# A nanobody against an HMA domain

Our target is an HMA domain-containing protein from Hyphomicrobiales.

Target sequence: MSNLTDLSLVLKGFQMETVEMNVVGMDCASCVAKVDKGLRALPGVLDVNVSLNSTIAIVQIDPEIIGADILHETVVDLGYKVSN

Starting nanobody, numbered sequentially along the chain: EVQLVESGGGLVQAGGSLRLSCVASGIQLDGKVNAWYRQPPGNERDWVATIGRTSTLYADSVKGRFTVSRDNAKNTLYLQMNSLEPEDTATYYCWDIRDQIWGQGTLVTVSS

Predicted starting complex, target first:
């Protein structure tokens, strides 16, 4: 079994970027699910982790497809705010 | 109720152009994130373009040929498709991120 499969990702030029957002207004599990589902629906989003306790959404993206501005706008469109 | 209605599809020769429209009701498109997707015959739905308040994003396969825009007075999202190729043949859908709803689609057929 080879441990060289990670080299194929490097050769394809995959880039990943992590965007961290403080999502103001999430106070329930259904709020977290709405934010998670909305962000995952965007093209270029690779993974989403949303924490109710910290109100932080951590989003992994392909920066060639999507940037932080669309992520922030999406959270606002879902009915929440993004702060620093 | 929120509704999205696509139109403007049809048969066009390769190299031709079409402009698709997506008229929204029950929601205002101004300042919102919206997208176009397409579903080629017998295939899964593919992302085409996203428009936000200040940014537009395009799939590599359509970049430079397609332009997404919005007319706020008509509450309408547009997709201008130029230099069409047979592989652009698909049913085109607009999509609203907030309500996660799809329109009924408009068929584009590009003949060689």
């Amino acid at each position: 079994m080879s441990n060289l499969t990670d080299l194929s990702l490097v050769l394809k030029g995959f880039q990943m970027e992590t965007v961290e957002m403080n999502v103001v207004g999430m106070d329930c599990a259904s709020c977290v699910a709405k934010v998670d589902k909305g962000l995952r629906a965007l093209p270029g989003v690779l993974d989403v982790n949303v924490s109710l306790n910290s109100t932080i959404a951590i989003v992994q993206i392909d920066p060639e497809i999507i940037g932080a501005d669309i992520l922030h706008e999406t959270v606002v469109d879902l009915g929440y705010k993004v702060s620093n | 109720e929120v509704q999205l209605v696509e139109s403007g599809g049809g048969l066009v020769q390769a190299g031709g152009s079409l402009r698709l429209s997506c008229v929204a009701s029950g929601i205002q498109l101004d300042g919102k994130v919206n997208a176009w997707y397409r579903q080629p015959p017998g295939n899964e739905r593919d992302w085409v373009a996203t428009i936000g308040r200040t940014s537009t994003l395009y799939a590599d396969s359509v970049k430079g040929r397609f332009t997404v825009s919005r007319d706020n007075a008509k509450n309408t999202l547009y997709l201008q498709m130029n230099s069409l190729e047979p592989e652009d043949t698909a049913t085109y859908y607009c999509w609203d991120i907030r309500d996660q709803i799809w329109g009924q689609g408009t068929l584009v057929t590009v003949s060689s």

Every structure and outcome we discuss comes from computer prediction, and none from a measurement at the bench.

## 1. I97Y+R98K

We begin in the binder's CDR3, where I97 rests against the target's G38, L42 and T74, and R98 against its D77. The candidate is predicted to boost binding greatly and becomes our template, the design on which further changes are made.

Y97 lies on the target's A41 and L42, while K98 reaches L78 as well as D77. In CDR2, the binder's S55 trades its hydrogen bond to target D69 for one to E73, which T54 also engages. The whole binder may be seated better, though we cannot divide the credit between the changes.

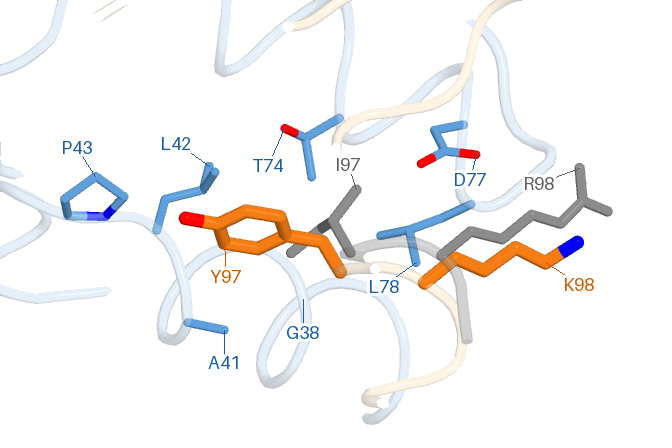
I97Y+R98K near target A41, L42, D77 and L78, with old side chains in gray, new ones in orange and target residues in blue. In every panel, a dashed line is a polar contact in that particular model; the text goes by what most predictions agree on, which may be fewer bonds.

## 2. K32T+V33P+K98T

In the binder's CDR1, K32 forms a salt bridge with target D77. V33 touches I70, E73 and T74 and bonds to D77 through its backbone, while K98 in CDR3 meets D77 and L78. Replacing all three is predicted to be severely damaging.

No reliable placement emerges. Two positive charges leave the neighborhood of an acid, and proline has no backbone NH to donate, so any of these changes could be responsible.

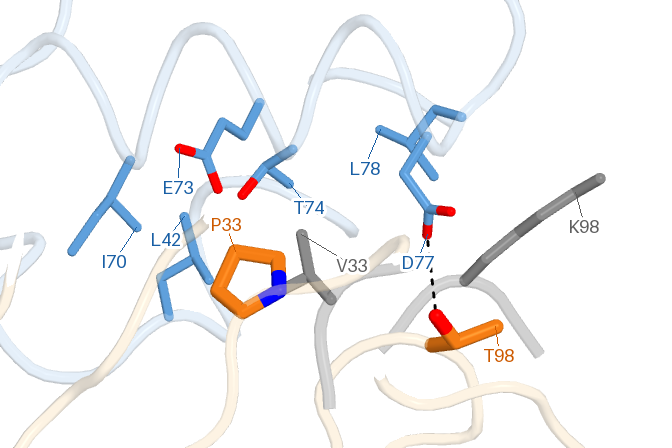
V33P and K98T beside target T74, D77 and L78.

## 3. V33T+L57I

We return to the binder's V33, among target I70, E73, T74 and D77, and add L57 in CDR2, which covers I66 and I70. This pair is computed to be unfavorable.

T33 gains a hydrogen bond to the target's T74 and keeps the backbone bond to D77. But positions 33, 50 and 57 all lose touch with target I70, and S55 loses its bond to E73. The new bond perhaps fails to repay that looser fit.

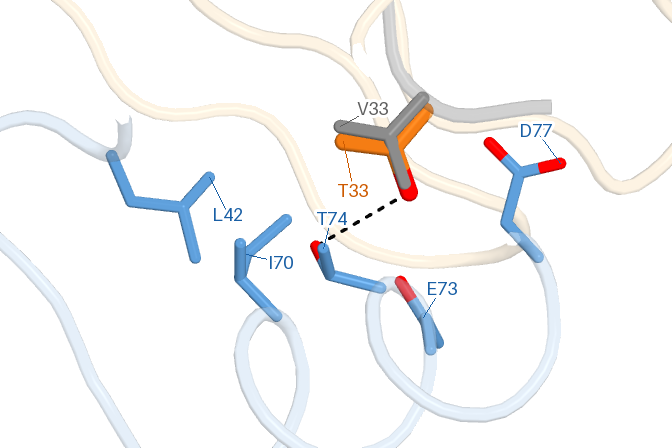
V33T with target I70, E73, T74 and D77.

## 4. S55A+L57T

The binder's S55 touches target I70 and hydrogen-bonds to E73, and L57 lies over I66 and I70. Changing both is predicted to diminish binding.

A55 still meets I70 but has no hydroxyl for E73. T57 finds a hydrogen bond to the backbone of target I65, yet gives up the isoleucine side chains. Although Y97 gains contacts elsewhere, the lost hydroxyl and nonpolar cover probably matter more.

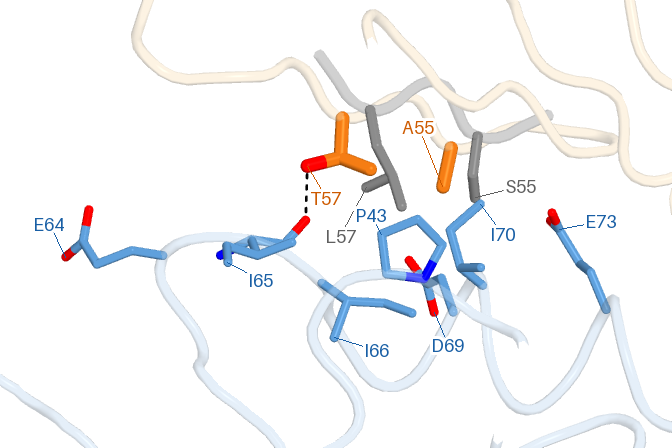
S55A+L57T facing target I65, I66, I70 and E73.

## 5. T50A+T54I

Staying in CDR2, the binder's T50 leans on target I70, and T54 bonds to E73 through both backbone and side chain. The candidate is computed to be strongly unfavorable.

Its position on the target is uncertain. Trimming T50 may remove support, and isoleucine puts a greasy group beside a carboxylate, but we cannot separate the two effects.

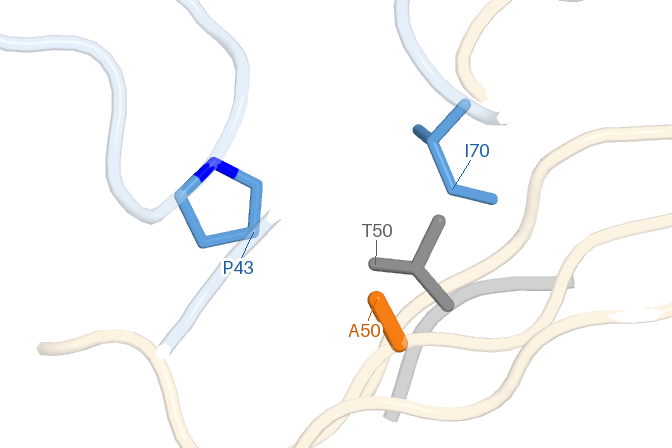
T50A near target P43 and I70.

## 6. G52A

Here we add a single methyl group to CDR2, where G52 only grazes the target's I70 and E73. That change is predicted to be highly damaging.

A52 hardly reaches those residues either. Meanwhile the binder's V33 loses target E73, T50 loses I70, and K98 loses L78. In these surroundings, the methyl seems to disturb its neighbors without gaining a contact of its own.

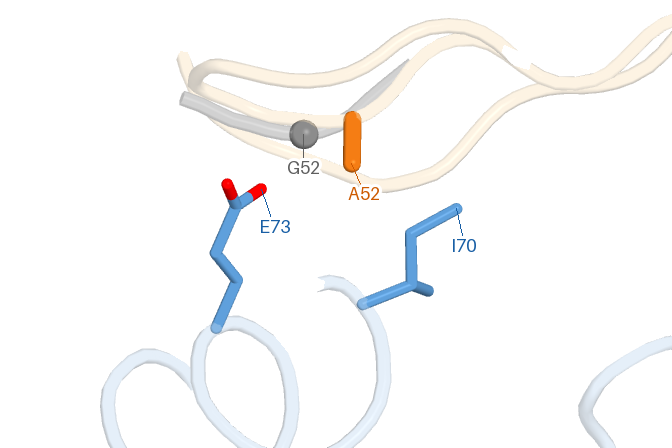
G52A opposite target I70 and E73.

## 7. V33T+G52A+Q100E

Two familiar changes now join one in CDR3. The binder's V33 lies along the target helix from I70 to D77, G52 skims I70 and E73, and Q100 hydrogen-bonds to K37. Together they are predicted to be highly advantageous, and this becomes the template.

T33 hydrogen-bonds to the target's T74, A52 now sits firmly against I70 and E73, and E100 forms a salt bridge with K37. The binder's R53 and S55 also engage E73 more fully. Remember that V33T and G52A each appeared in a losing candidate. They may accommodate each other, or the new charge pair may drive the gain; nothing here isolates the cause.

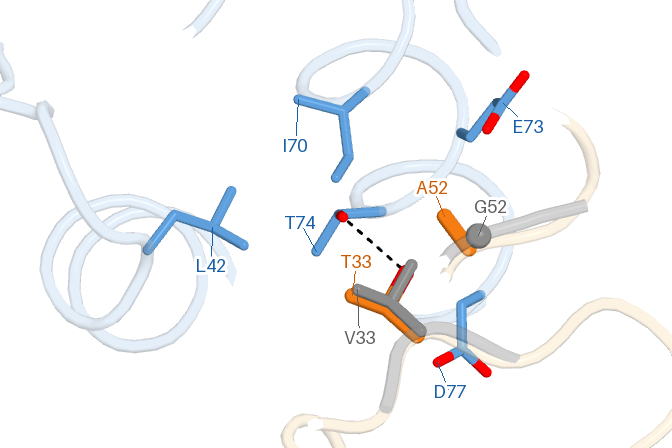
V33T and G52A against target I70, E73, T74 and D77.

## 8. T33R+S55V

The binder's T33 bonds to target T74 and D77, while S55 touches I70 and bonds to E73. For this pair, the computed effect is very unfavorable.

We get no trustworthy arrangement of the complex. Arginine is probably too long for the space threonine occupies, and valine cannot replace serine's side-chain hydrogen bond.

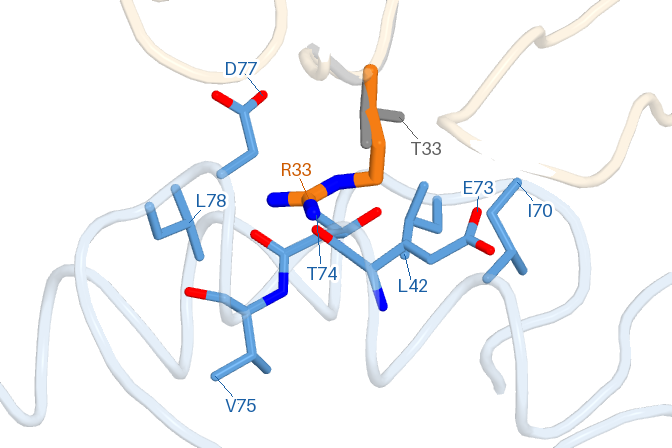
T33R laid onto the template's pose, near target I70, T74 and D77.

## 9. T54H+S55Y+E100I

The binder's T54 and S55 both hold target E73, and E100 pairs with K37. These three changes are predicted to diminish binding sharply.

The nanobody has no well-defined position. Two rings may crowd the turn around E73, while isoleucine removes the charge facing K37.

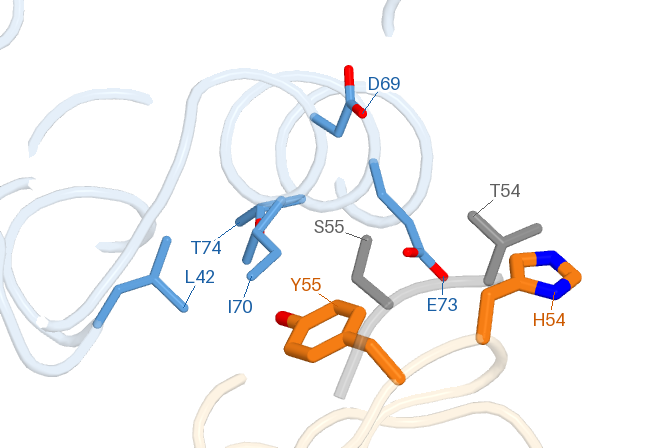
T54H and S55Y around target I70 and E73.

## 10. R53A

R53 in CDR2 lies against the target's E73 and bonds to it through the backbone. Cutting it down to alanine is predicted to be tolerated, with essentially no change, and we keep the template.

A53 preserves both interactions. An arginine near a glutamate looks important, but here the main chain apparently does the work.

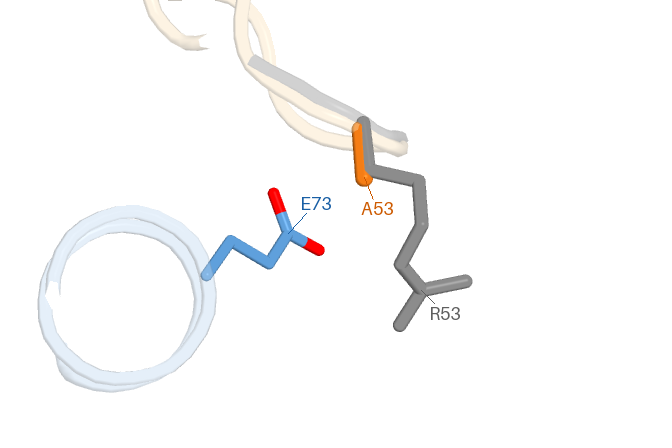
R53A next to target E73.

## 11. Y97W+E100T

Back in CDR3, Y97 covers the target's A41 and L42, and E100 bridges to K37. The outcome is computed to be markedly unfavorable.

W97 spreads across target G38, L42, T74, D77 and L78, even bonding to the backbone of G38. However, the binder's T33 loses its bonds to T74 and D77, and T100 merely brushes A41, with no salt bridge. The larger ring plausibly pushes CDR1 aside, so extra contact at one position can come at a neighbor's expense.

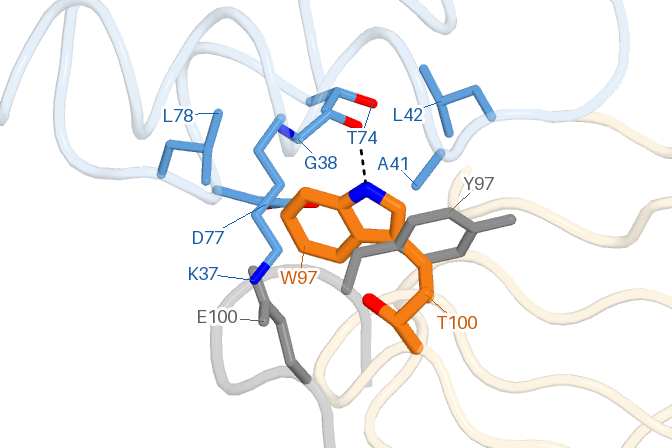
Y97W+E100T among target K37, G38, A41, L42, T74 and L78.

## 12. Y97L

Now the binder's Y97, resting on target A41 and L42, changes by itself. Leucine is predicted to be advantageous, giving us a new template.

L97 keeps those contacts and adds target G38, T74 and L78. The binder's W95 also regains A41, and L57 reaches P43. Leucine seems to fit the mostly nonpolar hollow between the target's helices better than a flat ring does.

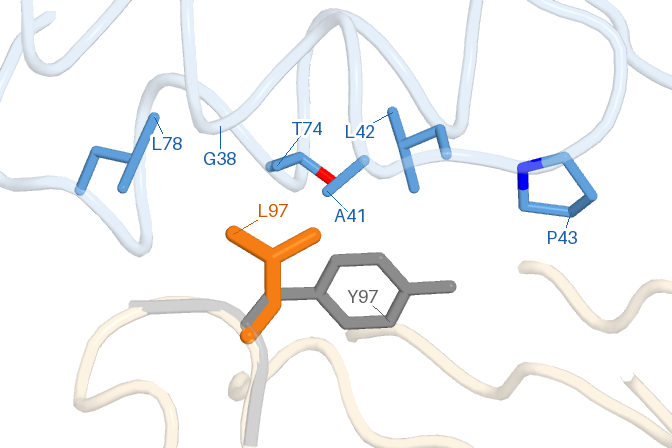
Y97L among target G38, A41, L42, T74 and L78.

## 13. T54R

The binder's T54 uses both backbone and hydroxyl to bond to target E73. With arginine there, the computed effect is neutral, and the template stays.

R54 keeps the backbone bond and forms no salt bridge. The hydroxyl therefore looks dispensable, which cautions us against blaming its loss for the results of candidates 5 and 9.

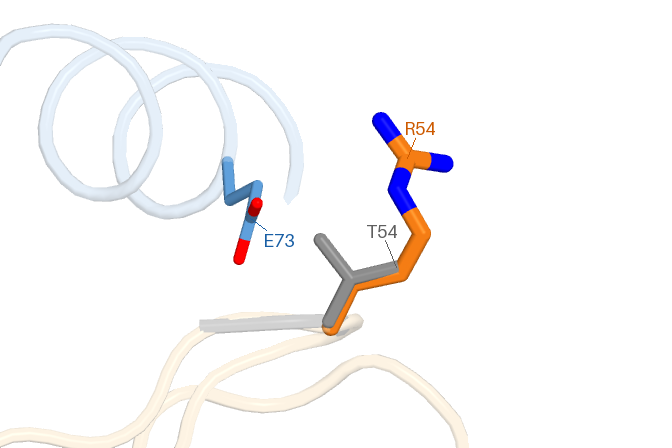
T54R beside target E73.

## 14. G31T+K32R+L57I

In CDR1, G31 is just within reach of target D77, and K32 forms a salt bridge with it. L57 in CDR2 covers P43, I66 and I70. All three changes together are predicted to be tolerated, without a gain, so none is carried forward.

T31 makes no lasting contact, R32 touches D77 without the bridge, and I57 keeps leucine's partners. The binder's K98 gains a bond to the backbone of D77, perhaps offsetting the loss. Isoleucine can evidently serve at 57 in this setting.

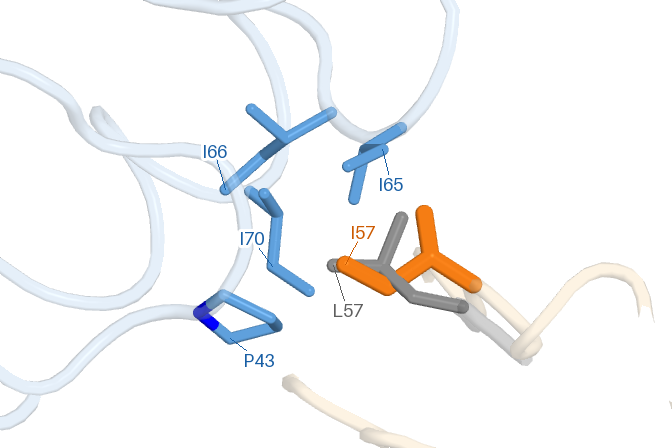
L57I over target P43, I66 and I70.

## 15. T33S+T50E+L57V

The binder's T33 bonds to target T74 and D77, T50 sits at the fringe of P43 and I70, and L57 covers P43, I66 and I70. This combination is predicted to be very damaging.

No dependable binding geometry appears. Serine and valine each remove a little bulk, and glutamate brings a charge toward nonpolar residues, where it could be costly to bury.

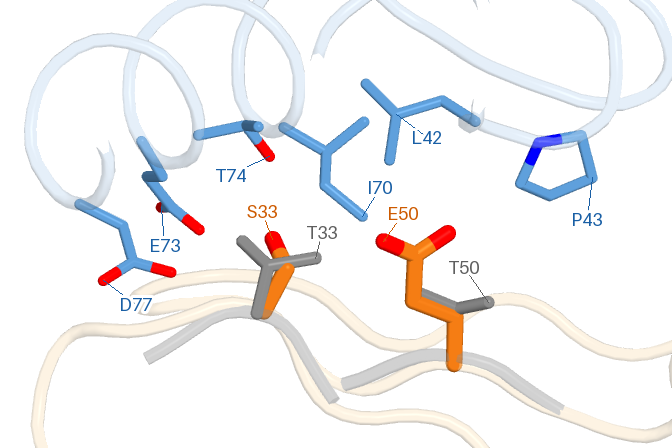
T33S and T50E laid onto the template's pose, near target P43, I70 and T74.

## 16. T54S+L97G

T54 in CDR2 bonds to target E73, and L97 in CDR3 fills the hollow lined by G38, A41, L42, T74 and L78. We see a large predicted drop in binding.

The complex cannot be placed with confidence. Since position 54 has already accepted arginine, the likelier cause is glycine, which empties the hollow and loosens the loop.

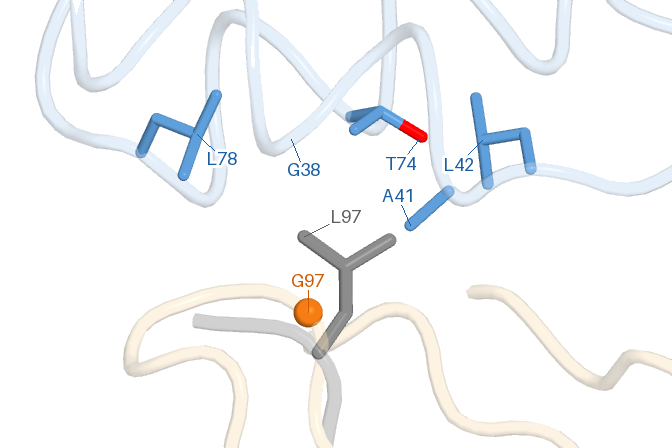
L97G facing target G38, A41, L42, T74 and L78.

## 17. A52G+E100W

The binder's A52 presses against target I70 and E73, while E100 pairs with K37. This exchange is predicted to be tolerated, about level with the template, which we retain.

G52 again makes only faint contact. W100 lies along the target's K37 and A41, and L97 loses L78. The ring's nonpolar contact may compensate for the missing methyl and salt bridge, so neither appears indispensable.

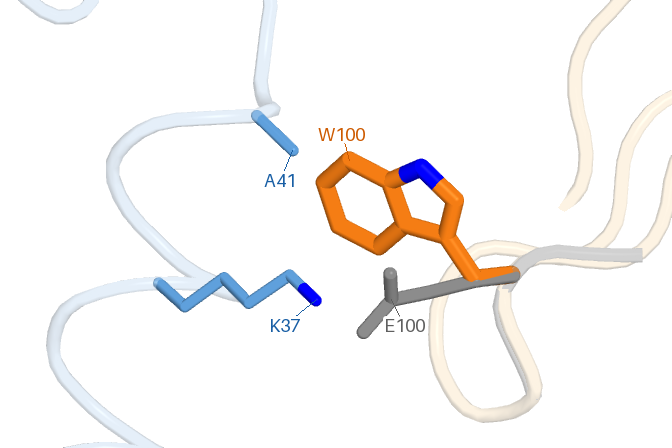
E100W alongside target K37 and A41.

## 18. L97V

The binder's L97, touching target G38, A41, L42, T74 and L78, is shortened by one carbon. Valine is computed to be unfavorable.

V97 retains only G38. Because this change stands alone, the inference is fairly direct: being nonpolar is not enough, and the side chain needs the reach to fill the hollow.

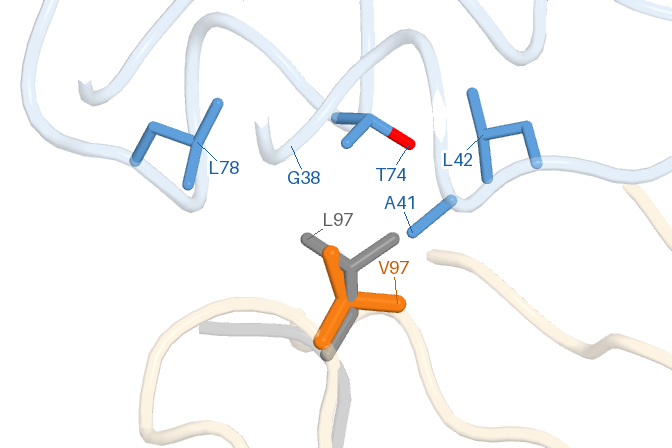
L97V near target G38, A41, L42, T74 and L78.

## 19. T50D+R53Y+L97V

The binder's T50 lightly meets target P43 and I70, R53 holds E73 by its backbone, and L97 occupies the hollow. This candidate is predicted to diminish binding greatly.

D50 sits against the target's P43, Y53 keeps arginine's interactions, and V97 again touches only G38. The binder's D96 also comes close to target D77, a like charge. That repulsion and the acid at 50 may compound the cost of valine.

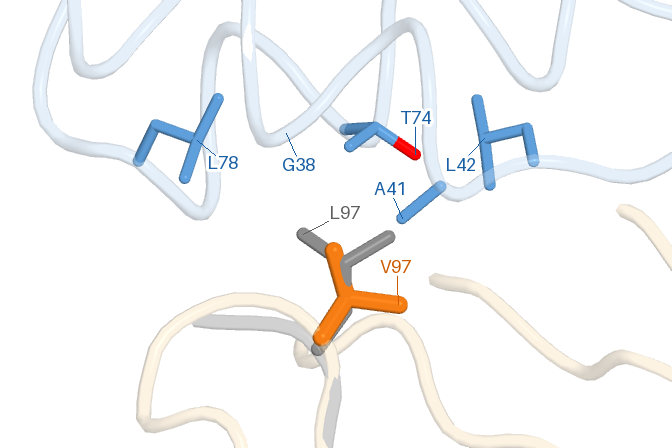
L97V with target G38, L42, T74 and L78.

## What this target wants

The best design is candidate 12, which carries V33T+G52A+I97L+R98K+Q100E. It has a confidently modelled interface and is predicted to bind far better than the starting nanobody.

Final sequence: EVQLVESGGGLVQAGGSLRLSCVASGIQLDGKTNAWYRQPPGNERDWVATIARTSTLYADSVKGRFTVSRDNAKNTLYLQMNSLEPEDTATYYCWDLKDEIWGQGTLVTVSS

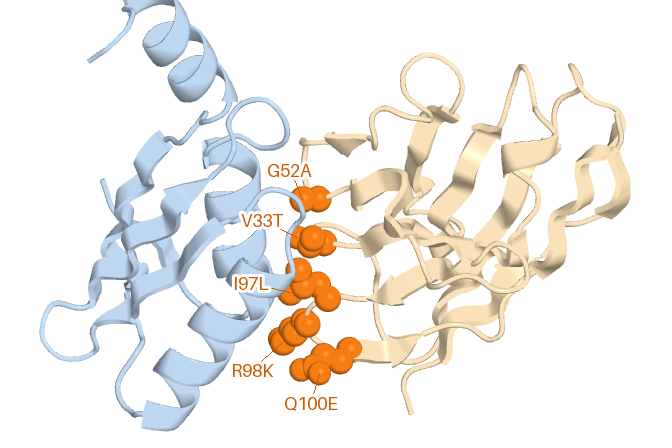
The final complex, with the target in pale blue, the binder in pale orange and side chains that differ from the start as orange spheres.

The predictions favor a medium-sized nonpolar side chain at binder position 97, between the target's helices. Leucine does better than tyrosine or valine, while tryptophan and glycine appear only in much poorer combinations. Nearby, the binder's W95 rests on target A41, and its framework W47 covers P43 and I65. Position 57 suits leucine or isoleucine over target P43, I66 and I70.

Along the target's acidic helix, the predictions favor compact residues and hydrogen bonds. Threonine at binder 33, in the company of A52 and E100, engages target T74 and D77, and the binder's K32 and K98 flank D77. The backbone of binder residues 53 to 55 holds target E73, helped by serine at 55; the side chains at 53 and 54 have more freedom. At binder 100, glutamate complements target K37, though tryptophan is tolerated alongside G52.

The predictions argue against shortening position 97. More tentatively, because the changes came in groups, they disfavor proline or arginine at 33, an acid at 50, and losing serine at 55. Finally, we should judge each change in its surroundings: the same alanine at 52 is predicted to be highly damaging alone, yet belongs to the best design.